Comparing minibinder variants against a ferric uptake regulator family protein

The target is a ferric uptake regulator family protein: MRTLNLTIQRQAVYDVVRHSEDHPTAADVMNRLVEQGYNLAYGTVYNSLRYLTDKELIRELKLGETASRYDARMDDHQHIMCEVCGKVDEVMTEVPSAWMQQVAEETGYAIDHAHVVFGGVCGECKNKRIK

The starting binder is: GRRPKRFFKSVQPAVTFLFVQFEGSDVFDEEYIIEGGRIRRFDLTPDDQEHLADYPATEITRAEFEAALQ

The predicted pose of the binder on its target:
């Protein structure tokens, strides 16, 4: 892993993402920084997240929502989003190699990775969906 | 005080940023955030200005800036 010289502000943003298990949005990161006593402009938080993503210290998750979410977990895994409450959970079940082979045959691509996003209704929302 | 001279905009999916450069300035001096129909304004510190130096924003006219704040 490369060593980076992070400014105090970029380190603070990175630490919020790294210690958050709920895949925060930029607004979530900003709010948590404010709660910790930081005084950063919102654009500074956004540009810090962009910088950290570009340096591959965090990953930007585009899960079909208006806002991106951020994840400091860099190993390959999938995500599932609750379409009711917006909760994002990790899917540790691997994408089957046979499916990837079929996609390669169908498209003619040489495939070197896959990133799958699932949508659904979480257990809590499923239990409450009766109106 | 100093007069606003140049105006910039950056649209993100959930938030719009507007930036203002004052007369004689080559950095962003003020930031406006438009999110969920709310407008917030920040005076940018020198540290913010350093971290925003490479932020991609599009220059807009004063009229466009004023319209975005309506």
């Amino acid at each position: 892993m490369r060593t980076l010289n992070l400014t105090i502000q970029r380190q603070a943003v990175y630490d919020v993402v790294r210690h958050s298990e709920d895949h925060p949005t930029a607004a979530d990161v900003m709010n948590r920084l404010v709660e910790q006593g930081y005084n950063l402009a919102y654009g500074t938080v956004y540009n810090s997240l962009r910088y950290l993503t570009d340096k591959e210290l965090i990953r930007e998750l585009k899960l079909g929502e208006t806002a991106s979410r951020y994840d400091a977990r860099m190993d390959d895994h999938q995500h599932i989003m609750c379409e009711v409450c917006g909760k994002v959970d990790e899917v540790m079940t691997e994408v089957p190699s046979a499916w990837m082979q079929q996609v390669a045959e169908e498209t003619g691509y040489a495939i070197d990775h896959a990133h799958v996003v699932f949508g659904g209704v979480c257990g809590e929302c499923k239990n409450k969906r009766i109106k | 005080g100093r007069r606003p001279k140049r105006f910039f905009k950056s649209v993100q999916p959930a938030v719009t940023f507007l930036f203002v450069q004052f007369e004689g300035s080559d950095v962003f001096d003020e930031e406006y955030i438009i999110e969920g129909g709310r407008i917030r304004r920040f005076d940018l510190t020198p540290d913010d200005q350093e971290h925003l130096a490479d932020y991609p924003a599009t220059e807009i006219t004063r009229a466009e800036f004023e319209a975005a704040l309506q």

All structures and effects on binding here are computed estimates, and none has been tested at the bench.

The effect of F17→P on predicted binding is a large drop from the starting design. Binder F17 sits in strand 2 and lays its ring against target Y42, G43 and Y46. Proline removes that ring and lacks the backbone NH used in strand pairing, so it probably harms both the contact and the sheet. The variant has no reliable modeled position on the target.

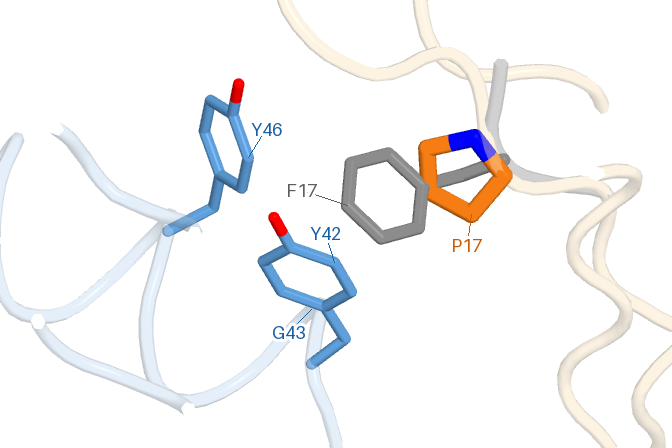
F17→P overlaid on the earlier pose, with the old side chain in gray, the new one in orange, and target Y42, G43 and Y46 in blue. Each close-up shows one of several predicted models, with close polar atoms joined by dashes; some don't hold up in repeat predictions, and the text doesn't count them.

For F17→Y/L44→F, the prediction is severely impaired binding, with no trustworthy pose. Tyrosine keeps the ring but adds a hydroxyl, which may be hard to accommodate against the target helix around G43. Binder L44, in a loop, only grazes target A41, and phenylalanine adds bulk there. Either swap could be responsible.

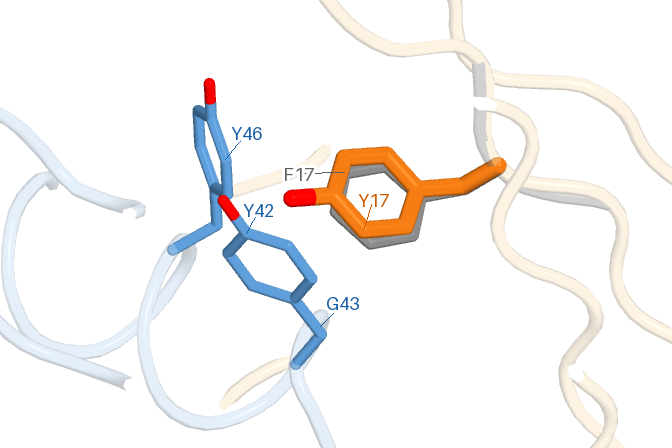
F17→Y overlaid on the earlier pose, beside target Y42, G43 and Y46.

What Q12→M/L52→Y does to modeled binding is reduce it sharply. Binder Q12 in strand 1 rests against target Y46, while L52 in helix 1 meets target G43 and T44. Glycine lets a partner come very close to the helix backbone, so tyrosine may fit poorly where leucine sits. The complex is too uncertain to confirm this or to rule out the methionine.

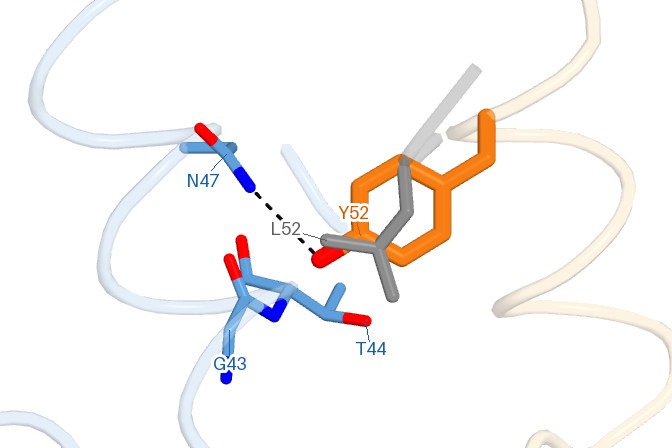
L52→Y with target G43, T44 and N47.

With I33→R/L52→W, predicted engagement of the target falls far below that of the starting design. Binder I33 in strand 3 makes a nonpolar contact with target Y42, and arginine puts a long, charged chain in its place. Tryptophan needs much more room than binder L52 takes up beside target G43 and T44. Both are plausible problems, but no dependable pose emerges to tell them apart.

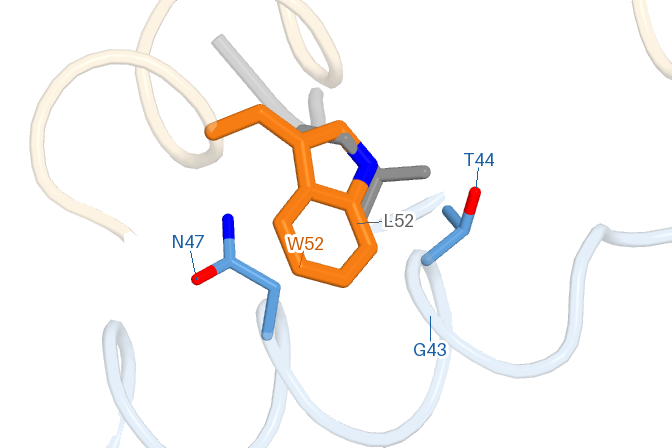
L52→W with target G43, T44 and N47.

The computed result for D54→T/Y55→T is greatly impaired binding. In the loop after binder helix 1, D54 hydrogen bonds to target N47 and forms a salt bridge with target R50, while Y55 leans on the same N47. The two threonines offer neither the charge nor the broad ring, which may be why the binder no longer settles into a clear position.

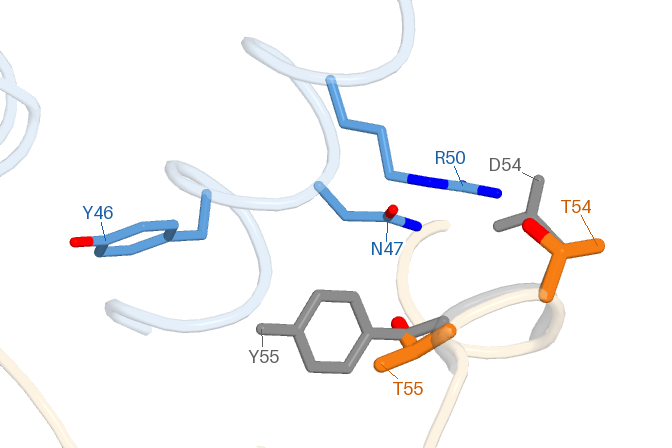
D54→T/Y55→T overlaid on the earlier pose, near target Y46, N47 and R50.

What E35→Y/Y55→S is expected to do is weaken binding a great deal. Binder E35 in strand 3 only brushes target A27 and Y42, so tyrosine adds bulk at a marginal contact. Serine removes the binder ring that covers target N47. Losing that ring is a feature shared with the previous variant, though neither isolates it, and this pose is also unresolved.

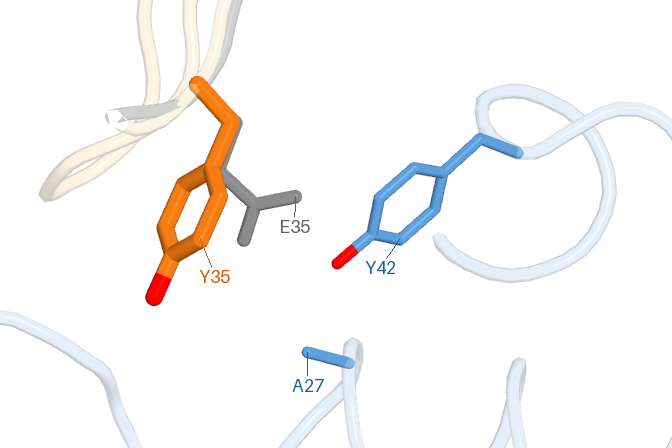
E35→Y overlaid on the earlier pose, near target A27 and Y42.

The effect of I33→T on predicted engagement is a large improvement. Threonine is branched like isoleucine but smaller and more polar, and it still contacts target Y42. Elsewhere, binder E35 gains a hydrogen bond to target Y42, binder Q12 gains one to target Y46, and binder A14 reaches target T66, although binder L52 loses touch with target T44. My reading is that less bulk at position 33 lets the sheet seat better against the two tyrosines. This becomes the best design so far.

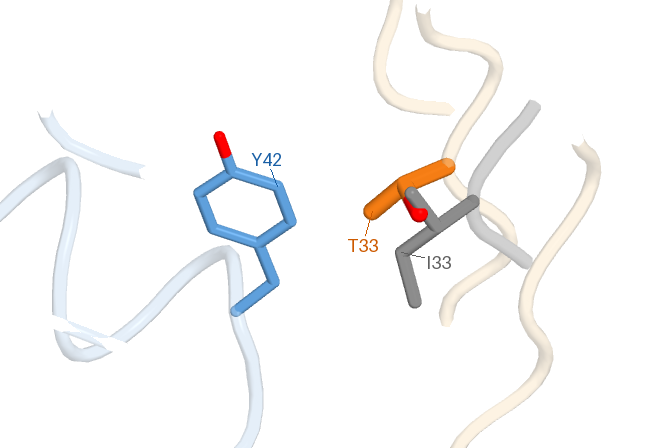
I33→T beside target Y42.

For T33→I/D54→Y, modeling gives much poorer binding than for the best design so far. Binder Y54 touches target Y51 and hydrogen bonds to the target's own D54, as binder Y55 now does too, but the aspartate's links to target N47 and R50 are gone. Binder Q12 also loses its hydrogen bond to target Y46. Restoring isoleucine undoes a large gain, so the tyrosine's share of the loss is unclear.

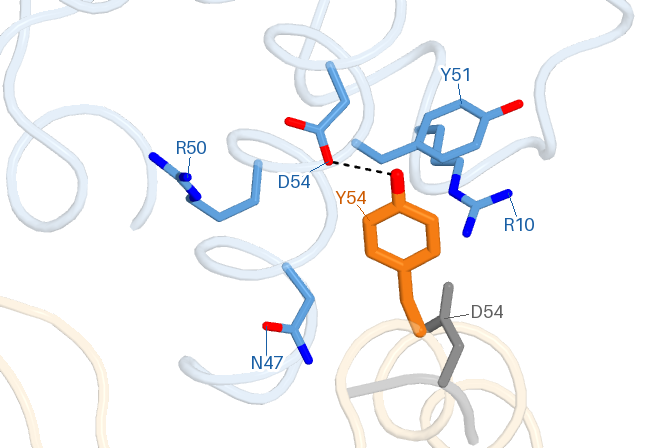
Binder D54→Y among target R10, N47, R50, Y51 and D54.

What H51→Q/L52→S does to predicted binding is reduce it. Binder H51 in helix 1 hydrogen bonds to target T7 and nestles among target Q9, R10 and T44. Glutamine bonds to that R10 and stays against T44, but gives up T7 and Q9. Binder S52 makes no lasting contact, and binder Y55 now meets target G43 instead. The helix seems to cover less of the target, and both swaps are dropped.

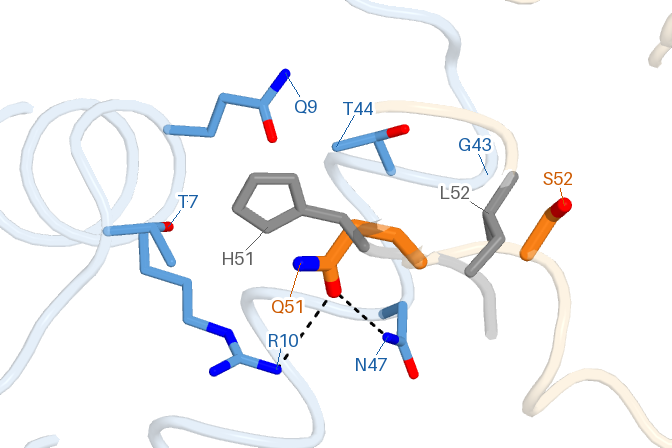
H51→Q/L52→S with target T7, Q9, R10, G43, T44 and N47.

With E31→M/Y55→T, computed engagement is greatly reduced, and the binder cannot be placed with confidence. Binder E31 in strand 3 hydrogen bonds to the backbone of target G43, near the start of a helix, where exposed NH groups generally suit a carboxylate. Methionine is a poor substitute in that role. Threonine also takes away the binder ring beside target N47, so there are two likely costs.

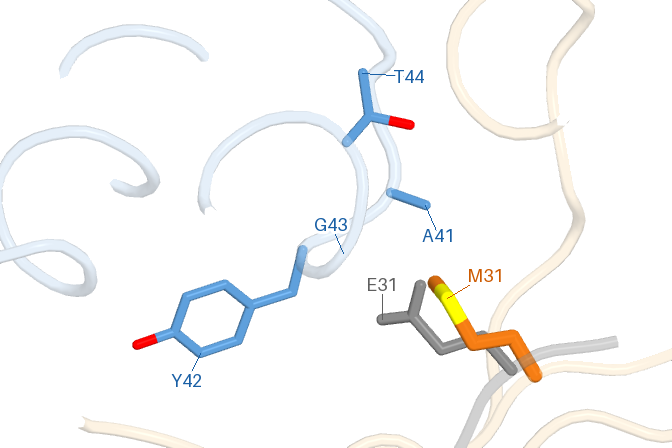
E31→M overlaid on the earlier pose, near target A41, Y42, G43 and T44.

The prediction for A14→N/D47→E/D54→T is strongly impaired binding. Binder N14 keeps alanine's loop contacts with target T66 and A67. In helix 1, binder E47 touches target Q9 without the hydrogen bond that aspartate makes. Binder T54 lets go of target N47 and R50 altogether, salt bridge included, which makes it my main suspect among the three.

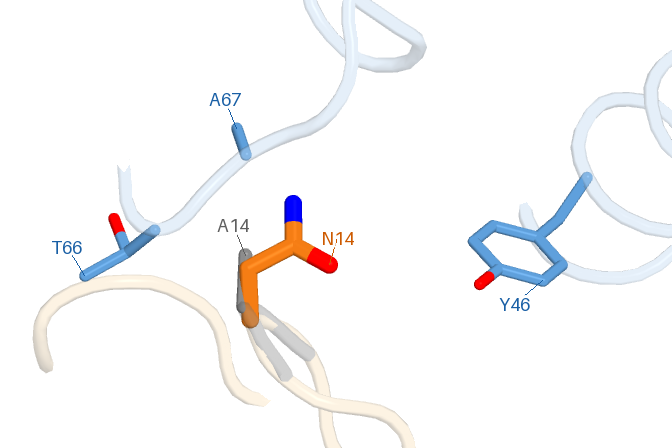
A14→N with target Y46, T66 and A67.

What K9→I/V11→E does to modeled binding is improve it, and both swaps are carried forward. These positions lie in binder strand 1, and neither has a persistent contact with the target before or after, so the contacts do not explain the gain. Isoleucine favors strands, and the pair makes the binder more negative, but a role for either effect is a guess.

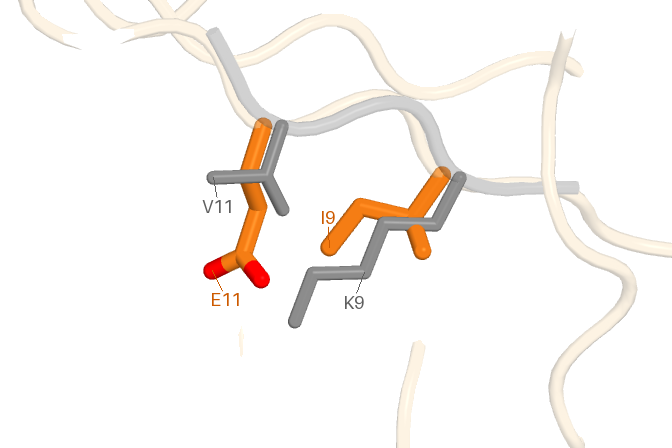
K9→I/V11→E, with no target residue near enough to be shown.

The effect of F17→M/L52→F on predicted engagement is a steep fall from the best design so far. Binder M17 only skims target G43 and Y46 and no longer reaches Y42. Binder F52 still meets target G43, but binder V15 loses target Y46 and binder H51 loses target T7. A flexible chain probably cannot replace the flat ring at 17, and the added bulk at 52 may shift the helix.

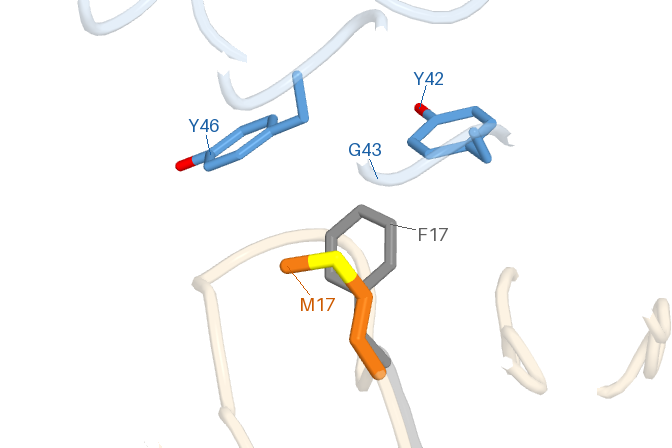
F17→M with target Y42, G43 and Y46.

For T33→S/D47→E/H51→D, the computed result is improved binding. Binder D51 keeps the hydrogen bond to target T7, adds one to target Q9 and forms a salt bridge with target R10, which now pairs with binder D54 as well. Binder L52 regains target T44. Meanwhile, binder S33 only grazes target Y42, and binder E47 holds target Q9 through a backbone hydrogen bond. Matching the arginine with negative charge is the likeliest benefit, though no swap is isolated. All three join the best design so far.

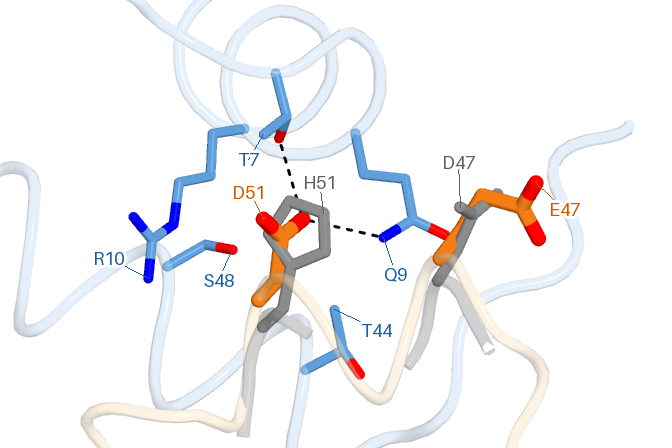
H51→D and D47→E with target T7, Q9, R10, T44 and S48.

What A14→L/D51→L does to expected binding is weaken it. Binder L14 touches the same target residues as alanine, T66 and A67. Binder L51 still lies against target Q9, R10 and T44, but its side chain cannot hydrogen bond, and target R10 loses its salt bridges to both binder 51 and 54. This suggests that nonpolar bulk does not replace polar pairing here.

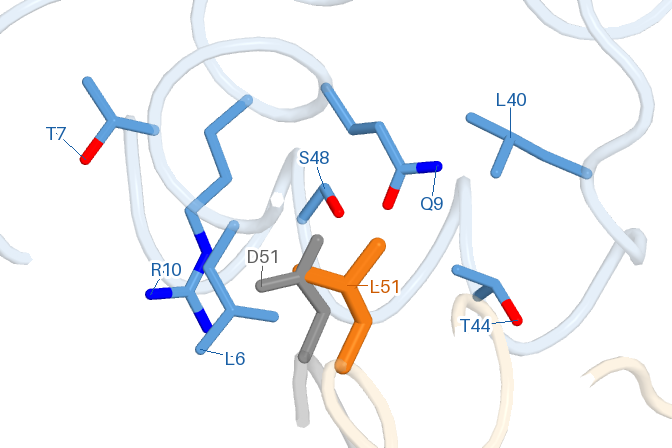
D51→L with nearby target residues including T7, Q9, R10 and T44.

With E47→D/D51→S/Y55→I, predicted engagement is lower than for the best design so far. Binder S51 keeps a hydrogen bond to target Q9 but loses target T7, R10 and T44. Binder D47 scarcely reaches that Q9, and binder I55 touches target N47 without also covering target Y46 as tyrosine does. A new hydrogen bond from binder D48 to target Q9 apparently does not compensate.

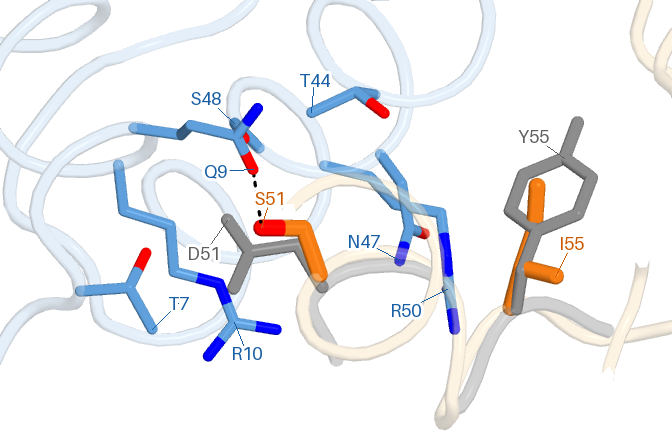
D51→S and Y55→I with target T7, Q9, R10, T44, N47, S48 and R50.

Modeling of F17→V/E35→D/Y55→F gives heavily impaired binding. Binder V17 holds only target Y42, losing G43 and Y46, and the shorter binder D35 loses glutamate's hydrogen bond to that Y42. Binder F55 trades target N47 for G43, while binder A14 and V15 lose their usual partners. The interface seems to rearrange around the space left by the ring at 17, although all three swaps may contribute.

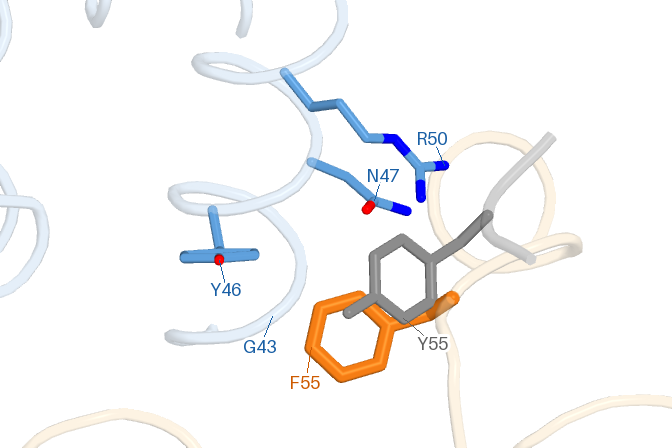
Y55→F with target G43, Y46, N47 and R50.

What V15→N/F17→S/D48→L does to predicted binding is cut it drastically, leaving no credible pose. The two strand 2 swaps put polar groups where the binder presents a nonpolar surface to target Y42, G43 and Y46. The helix 1 swap does the reverse, removing the carboxylate with which binder D48 hydrogen bonds to target T44 and the backbone of target A41. The chemistry is probably mismatched in both places.

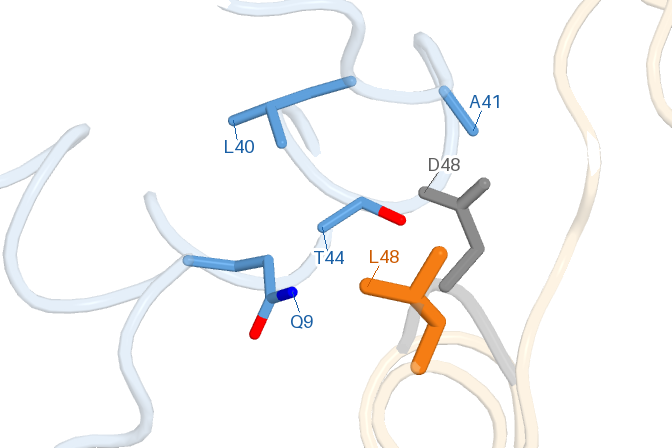
D48→L overlaid on the earlier pose, near target Q9, L40, A41 and T44.

The effect of A14→Q/E35→R/F42→W on computed engagement is a large reduction. Binder Q14 keeps target A67 but loses T66. Binder R35 leaves target Y42 to touch target M30 and hydrogen bond to N31. In strand 4, binder W42 stays against target A41 and Y42 but lacks phenylalanine's contact with M30. The larger side chains appear to exchange useful contacts for poorer ones, with no single culprit established.

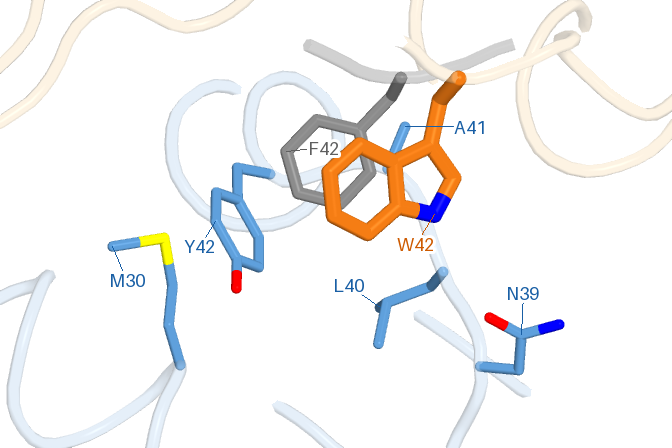
F42→W with target M30, N39, L40, A41 and Y42.

The best design overall carries K9→I/V11→E/I33→S/D47→E/H51→D relative to the start. It has a confidently modeled interface and is predicted to bind far better than the starting binder.

Its sequence is: GRRPKRFFISEQPAVTFLFVQFEGSDVFDEEYSIEGGRIRRFDLTPEDQEDLADYPATEITRAEFEAALQ

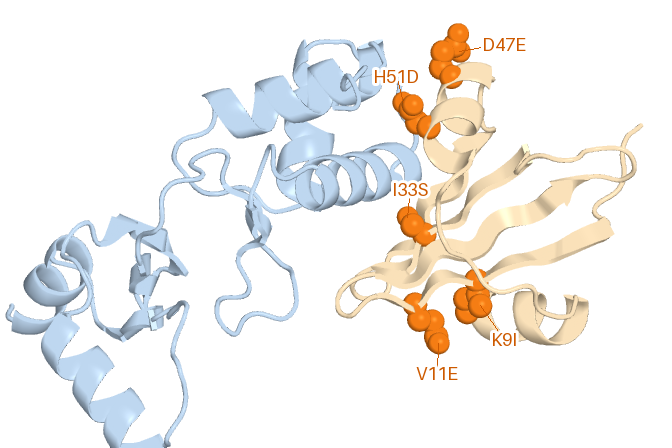
The final complex, with the target in pale blue, the binder in pale orange, and side chains that differ from the start as orange spheres.

Taken together, the predictions favor a closely fitted nonpolar center over target Y42, G43, T44 and Y46. The binder supplies it with V15, F17 and L52, flanked by F42 and by Y55, which also covers target N47. Every variant that replaces F17, L52 or Y55 does worse, although only F17→P is tested alone. Binder position 33 does better with a small polar residue: threonine over isoleucine is the one gain traced to a single swap, and serine is compatible with the best design.

Around that center, the predictions favor acidic and polar binder side chains. D51 and D54 pair with target R10, and D54 also holds target N47 and R50. E31 and D48 meet the target backbone from A41 to G43, while E35 and Q12 hydrogen bond to target Y42 and Y46, respectively. Alanine at binder 14 is enough for target T66 and A67, and binder I9 and E11 help as a pair without steady contact. The things to avoid, judging mostly from combined swaps, are any replacement of F17, an aromatic or very small residue at 52, loss of the tyrosine at 55, and neutral residues in place of the acids at 31, 48, 51 and 54.